# Mutating a minibinder against a Knr4/Smi1-like protein

The starting design is a 90-residue helical minibinder, and the model cannot settle on how it sits against its target, a Knr4/Smi1-like domain-containing protein from Burkholderiales.

Target sequence: MQLAVRDIADRLLEHRRAGWIGSRPLFKQYAQASGPELAEVESRLGISLPASLVSWLATVGFGDIDEDLSFRAEWFSVVEQGELKSAVLFAQDTLGNFYGYLPVNERIVFFSRSEPGYAFLAQNFREFLEELERRDWRVMNWVESIQLRPYRWAA

Starting binder sequence: MSKFKALRKIVKIFKRKMKRILRFYARRLKRYGPDSEELYNEFYEKYKGYEKEFLAAVKKIGYDPPDLSGVLSNIQEKIEDLFEDFLYNQ

Computed backbone of the complex, before any changes:
């Protein structure tokens, strides 16, 4: 699992795409995700992050995939209300949607901002990355057509 | 997903407009030299105009502009980097 995530991360770091002028790296790093920084995130959240997510962040750092999907330390937060209470948010996209996981089973959840609702994207973070890579890292193409479930606030 | 598609289209239009004016003013800065304050002011005014249109369009479909991700700030940073590149690679 950890090696598979690292391999995906390494391929992303070598991936290039047509940019505004010439080609550009697909991933733009803002900061390293050092051991102390990840420990600080875990302390603030009061939880341990999944090993696959830690391995990903340790390899690529905090940054953006394709100017669309952003992994930043400040995006890490816990959903406090509703049927997915305790979900841990770890990323945000260009349209302000959130991506998180459920601690109980590690399933990956997409929270739509544009049309309120949610959807499960993958069984865990590794599978999320595998599917995203299969879709050539174009997260907006993936989530645009996904069927949303209404979010129930009564918990 | 009509709101999602509308927002995605608004972002795409803004990105396209920014790329077009960057190419337009980059060519003119190359031709007339990087010291043209008038060309920089023209670019900046067009840039701010398109940014204002973008923010208004986003707000019209029900989004608060501060809710957009940090990826939009990277578009602004990329524009600044490309201007710097044009200035120093002439």
């Amino acid at each position: 699992m950890q090696l598979a995530v690292r391999d995906i991360a390494d391929r992303l770091l070598e991936h290039r795409r047509a940019g505004w002028i010439g080609s550009r790296p697909l991933f733009k790093q803002y900061a390293q995700a050092s051991g102390p920084e990840l420990a600080e995130v875990e302390s603030r959240l009061g939880i341990s992050l999944p090993a696959s997510l830690v391995s990903w962040l340790a390899t690529v750092g905090f940054g953006d995939i394709d100017e669309d999907l952003s992994f930043r330390a400040e995006w890490f937060s816990v959903v406090e209300q509703g049927e997915l209470k305790s979900a841990v948010l770890f990323a945000q996209d260009t349209l302000g949607n959130f991506y998180g996981y459920l601690p109980v089973n590690e399933r990956i959840v997409f929270f739509s901002r544009s049309e309120p609702g949610y959807a499960f994207l993958a069984q865990n973070f590794r599978e999320f990355l595998e599917e995203l890579e299969r879709r050539d890292w174009r997260v907006m193409n993936w989530v645009e057509s996904i069927q949303l479930r209404p979010y129930r606030w009564a918990a | 997903m009509s709101k999602f598609k509308a927002l995605r289209k608004i972002v795409k239009i803004f990105k396209r407009k920014m790329k077009r004016i960057l190419r337009f003013y980059a060519r003119r800065l190359k031709r007339y030299g990087p010291d043209s304050e008038e060309l920089y002011n023209e670019f900046y005014e067009k840039y701010k105009g398109y940014e204002k249109e973008f923010l208004a369009a986003v707000k019209k479909i029900g989004y608060d502009p501060p809710d957009l991700s940090g990826v939009l700030s990277n578009i602004q940073e990329k524009i600044e980097d490309l201007f710097e590149d044009f200035l120093y690679n002439q």

Every structure here, and the effect of every mutation, is predicted by a model rather than measured. Each step mutates the reference, meaning the best design so far. Mutated positions always belong to the binder, and target residues are labelled as such.

Step 1. F to W at position 4 and L to N at position 68, versus the reference: the predicted advantage goes to the reference. The first mutation enlarges an aromatic side chain in helix 1, and the second makes a hydrophobic site in helix 3 polar. Neither design docks reliably, so contacts cannot explain the difference.

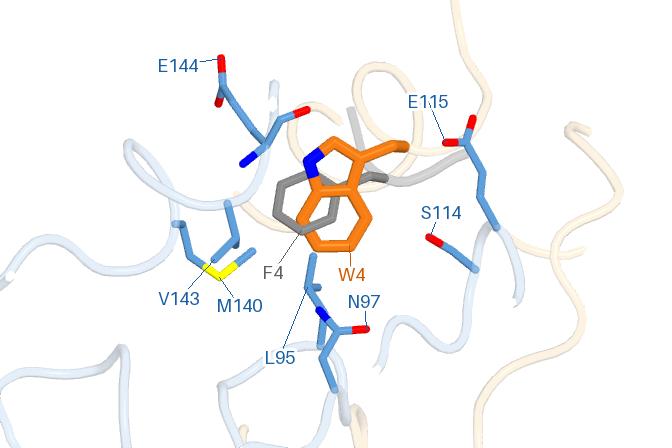
F to W at position 4, with the old side chain gray, the new one orange and target residues, including L95, M140 and V143, blue. Each close-up shows one of several predicted models, with close polar atoms joined by dashes; some don't hold up in repeat predictions, and the text doesn't count them.

Step 2. Our model estimates that S to T at position 2, with F to M at position 4, boosts binding. The binder now takes a defined position, with M4 in helix 1 resting against target F110 and V143. T2 finds no consistent partner, which suggests that flexible methionine fits where a rigid ring does not, although neither mutation is tested alone. This variant becomes the reference.

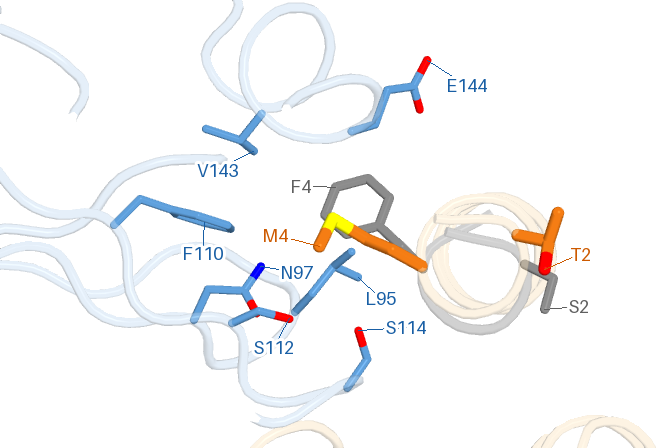
F to M at position 4 and S to T at position 2, with target L95, F110 and V143.

Step 3. With M to V at position 4 and Y to E at position 63, predicted affinity sinks far below the reference. Valine is shorter than the methionine that reaches target F110 and V143, while glutamate puts a charge where the loop's tyrosine lies against target S114. Either could explain why the variant has no dependable placement.

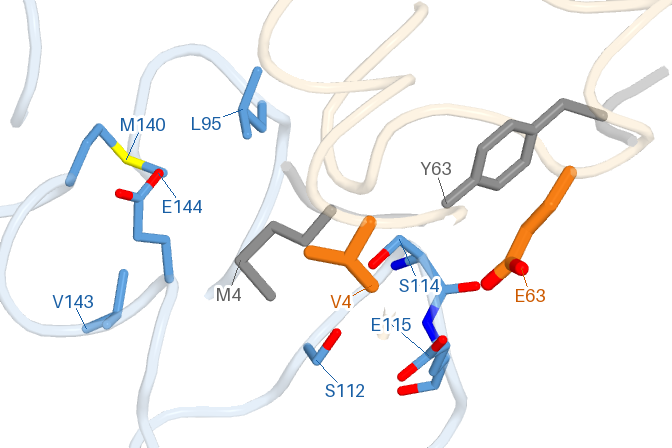
M to V at position 4 and Y to E at position 63, laid onto the earlier pose beside target L95, S114 and V143.

Step 4. The variant with G to L at position 70 and N to T at position 74 seems, in the model, to bind more strongly than the reference. Both sites are in helix 3. Where glycine had no lasting contact, leucine reaches target D68, S70 and T94, and position 74 trades target W75 for E67. The binder shifts, bringing K15 and M18 onto target W20 and Y63 onto target R113, while losses include K19's salt bridge to target E67. The added packing plausibly outweighs what is lost. This variant becomes the reference.

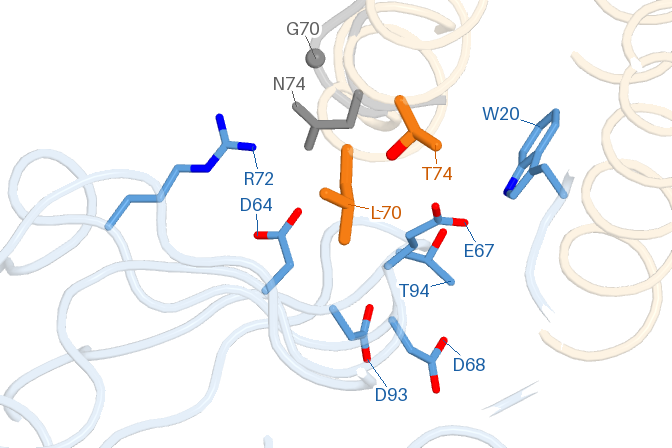
G to L at position 70 and N to T at position 74, with the old binder laid onto the new pose near target E67, D68 and T94.

Step 5. Y to F at position 63 and L to R at position 68, versus the reference: a large predicted advantage to the reference. Y63, which lies against target R113 and S114, loses its hydroxyl, and a charged arginine replaces the leucine touching hydrophobic target L95. The model can no longer place the binder with confidence, and either change may be responsible.

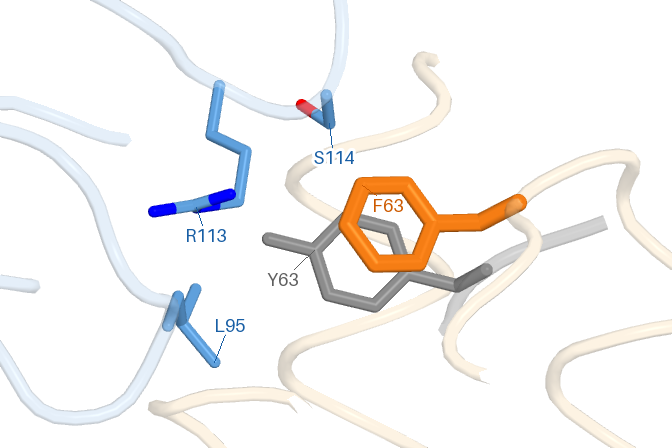
Y to F at position 63, with target L95, R113 and S114.

Step 6. Our model estimates that V to A at position 11, with Y to F at position 63, greatly diminishes binding. Alanine shortens a helix 1 side chain that meets target L95, and no clear binding mode survives. A second loss with F63 hints that the tyrosine hydroxyl matters, but both variants also alter a contact with target L95.

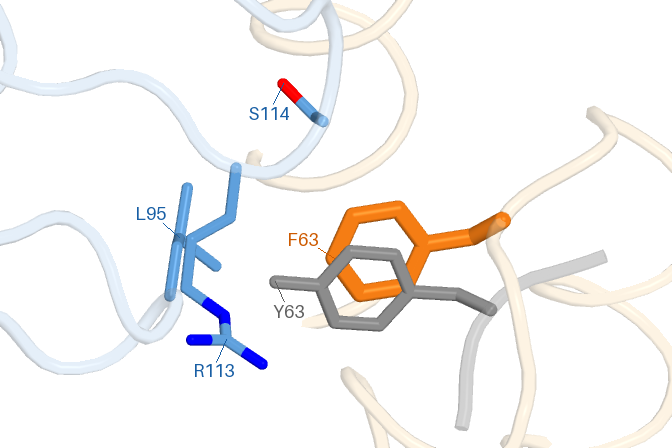
Y to F at position 63 in this variant, beside target L95, R113 and S114.

Step 7. With V to P at position 11, S to G at position 73 and K to L at position 78, expected affinity falls far below the reference. Docking becomes uncertain. S73 only grazes target R72, but V11 meets target L95, and K78 both leans on target W20 and pairs with target E67. Leucine cannot form that salt bridge, and proline and glycine may also destabilize their helices.

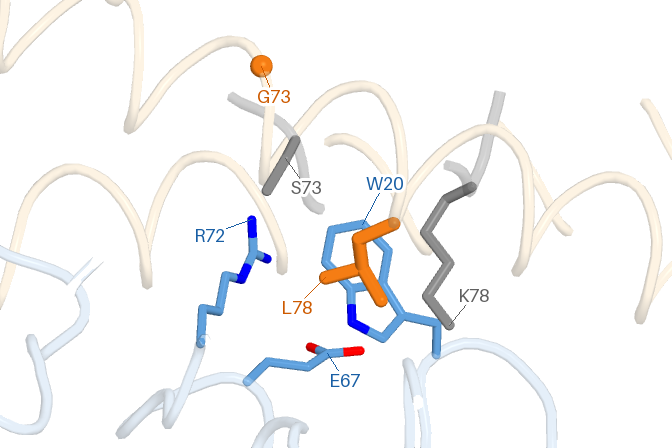
K to L at position 78 and S to G at position 73, laid onto the earlier pose near target W20, E67 and R72.

Step 8. The variant with E to M at position 77 and K to F at position 78 is predicted to bind less strongly than the reference. Helix 3 gives up its salt bridges to target K28 and E67. M77 instead touches target Y30 and R72, while F78 leaves target W20 and only brushes E67. Complementary charges appear to suit this patch better than hydrophobic bulk.

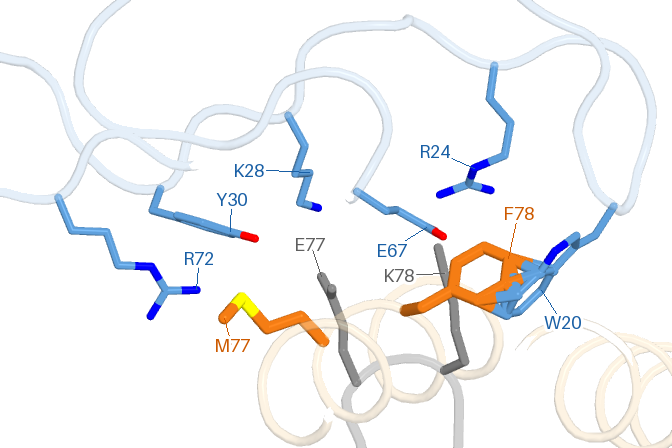
E to M at position 77 and K to F at position 78, with target W20, K28, Y30 and E67.

Step 9. M to S at position 4, R to M at position 23 and K to L at position 78, versus the reference: the prediction heavily favors the reference. The mutations remove the methionine touching target F110, the arginine hydrogen-bonded to the backbone of target W20, and the lysine paired with target E67. The variant finds no settled position, and the three effects cannot be separated.

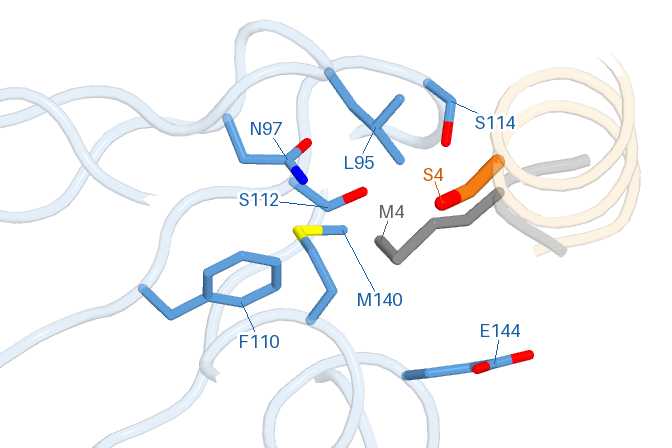
M to S at position 4, with target L95, F110 and M140.

Step 10. Our model estimates that T to N at position 2, with M to R at position 18, sharply reduces binding. T2 only skims target E115, whereas M18 lies against the ring of target W20. Adding a charge at that hydrophobic contact seems the likelier cause, but there is no trustworthy complex to inspect.

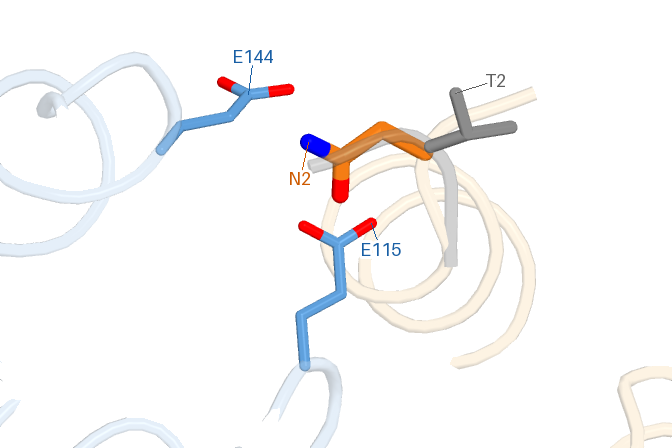
T to N at position 2, with target E115 and E144.

Step 11. With L to Q at position 7, R to G at position 8 and I to V at position 75, computed affinity drops far below the reference. In the reference, L7 meets target L95 and I75 meets target W20. R8 hydrogen-bonds to target N141 and the backbone of target M140, and forms a salt bridge with target E144. Glycine can replace none of these bonds, which may help explain why docking becomes unreliable.

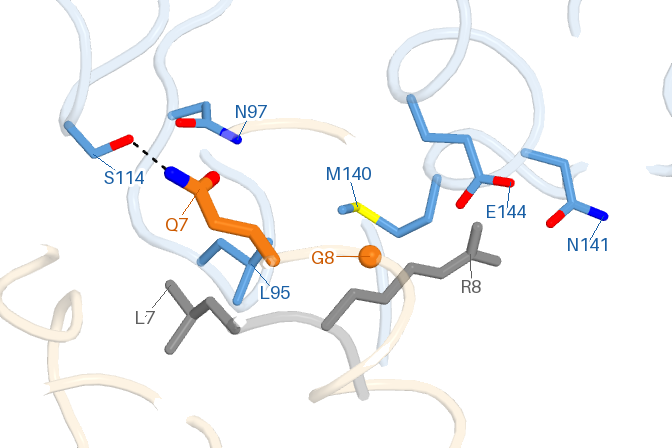
R to G at position 8 and L to Q at position 7, with target L95, M140, N141 and E144.

Step 12. The variant with L to I at position 7 and R to A at position 8 seems, in the model, to bind far less strongly than the reference. Its placement is again unresolved, even though position 7, the partner of target L95, stays hydrophobic. That points toward the loss of R8's polar network, though isoleucine's different branching could contribute.

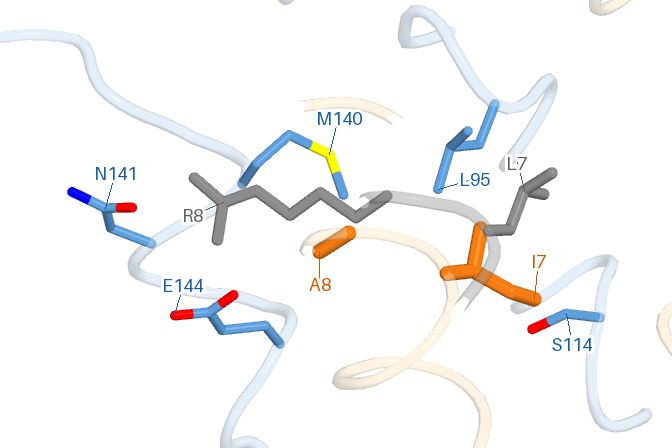
R to A at position 8 and L to I at position 7, with target L95, N141 and E144.

Step 13. M to S at position 18 and K to R at position 78, versus the reference: predicted binding favors the reference. Small, polar serine scarcely reaches target W20, where methionine rested. R78 keeps the salt bridge to target E67 but leaves W20 and approaches the positive target R24. New salt bridges elsewhere apparently do not offset the lost packing and possible repulsion.

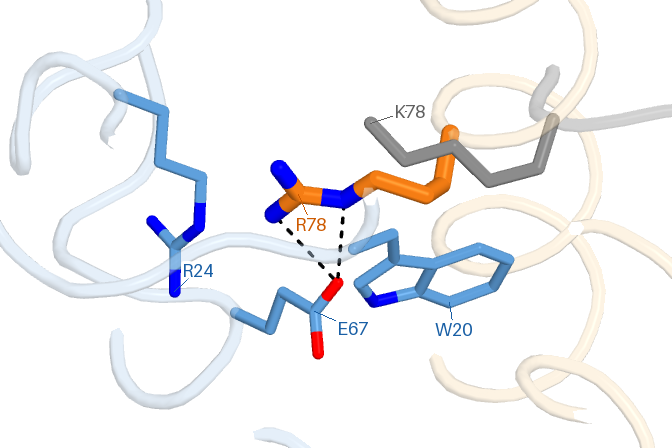
K to R at position 78, with target W20, R24 and E67.

Step 14. Our model estimates that R to L at position 8, with L to F at position 70, diminishes binding. L8 still lies against target M140 and E144 and adds L95, but lacks arginine's hydrogen bonds and salt bridge. F70 keeps target T94 while exchanging target D68 and S70 for D93. Alongside steps 11 and 12, this suggests that both bulk and polar bonding matter at position 8, although it never changes alone.

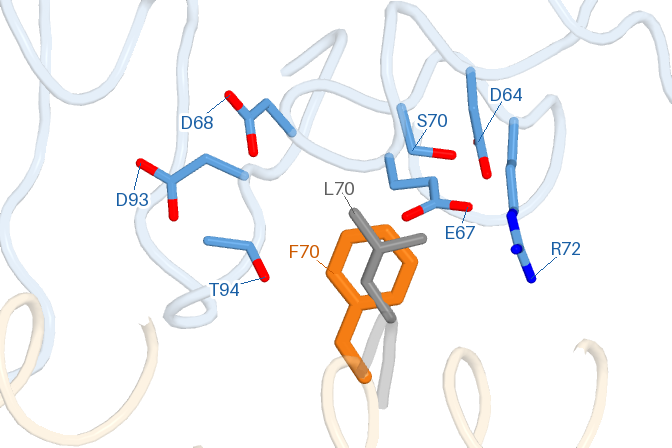
L to F at position 70, with target D68, S70, D93 and T94.

Step 15. With K to R at position 15 and M to Q at position 18, modelled affinity sinks below the reference. Both original side chains touch target W20. R15 turns toward target E67 and T94, gaining a salt bridge and hydrogen bonds, while Q18 has no regular partner. Binder R23 also loses its bond to the backbone of target W20. The new polar contacts seem a poor exchange for covering the tryptophan.

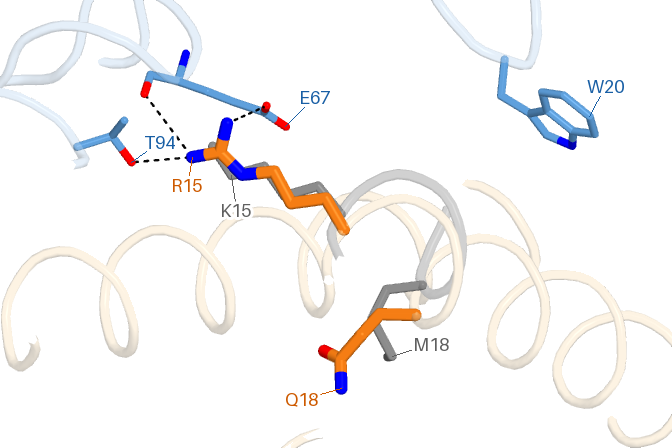
K to R at position 15 and M to Q at position 18, with target W20, E67 and T94.

Step 16. The variant with K to I at position 3, L to F at position 22 and V to A at position 71 is expected to bind less strongly than the reference. I3 preserves lysine's contacts with target S114 and E115, and F22 keeps target W20 while adding I21. A71, however, nearly loses touch with target T94, and binder K15 and Y63 leave target W20 and R113, respectively. Those losses may account for the result.

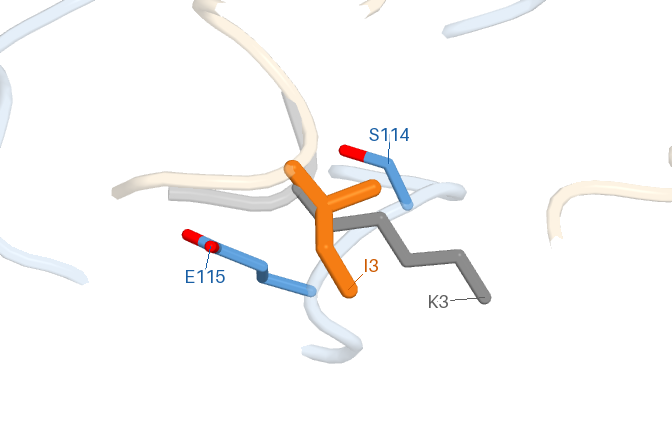
K to I at position 3, with target S114 and E115.

Step 17. K to R at position 3, V to L at position 11 and D to Q at position 67, versus the reference: a large predicted advantage to the variant. In helix 3, aspartate's salt bridge to target R113 gives way to a longer, neutral glutamine that hydrogen-bonds to target Q92 and fits against T94 and G96. R3 bonds to the backbone of target S114, while L11 only brushes target T94 and L95. Binder M4 moves from target F110 to L95, M1 takes over F110, and P65 also reaches L95. A closer fit around this target loop is a plausible explanation, but no single mutation can take the credit. This variant becomes the reference.

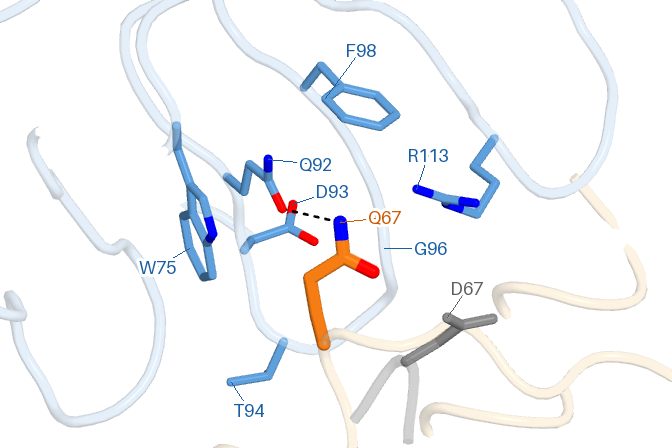
D to Q at position 67, with the old binder laid onto the new pose near target Q92, T94, G96 and R113.

The best design overall comes from step 17 and also carries the mutations from steps 2 and 4. It is predicted to bind far better than the start, through a confidently modelled interface.

Final binder sequence: MTRMKALRKILKIFKRKMKRILRFYARRLKRYGPDSEELYNEFYEKYKGYEKEFLAAVKKIGYDPPQLSLVLSTIQEKIEDLFEDFLYNQ

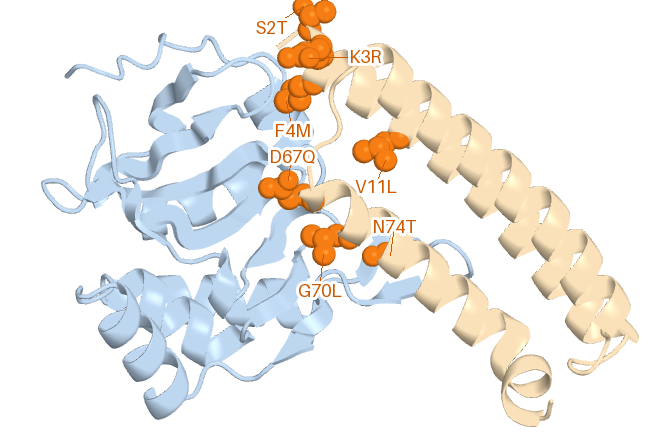
The whole final complex, with the target pale blue, the binder pale orange and side chains that differ from the start as orange spheres.

For this target, the predictions favor a binder that covers two hydrophobic residues. Target W20 is met by binder M18, L22 and I75 and the long side chains of K15, K19, R23 and K78. Target L95 is met by binder M4, L7 and P65, with M1 covering target F110 nearby. Around these patches, the favored design uses arginine at position 8 for target N141 and E144, tyrosine at 63 for the backbone of target L95, and glutamine at 67 for target Q92. Helix 3 adds aliphatic side chains at 70 and 71, a negative charge at 77 for target K28, and lysine at 78 for target E67.

Because the mutations come in groups, each single-position preference remains an inference. The predictions disfavor variants that remove R8 or the Y63 hydroxyl, make position 18 polar or charged, replace the charges at 77 and 78 with hydrophobic groups, or introduce proline or glycine into the contacting helices.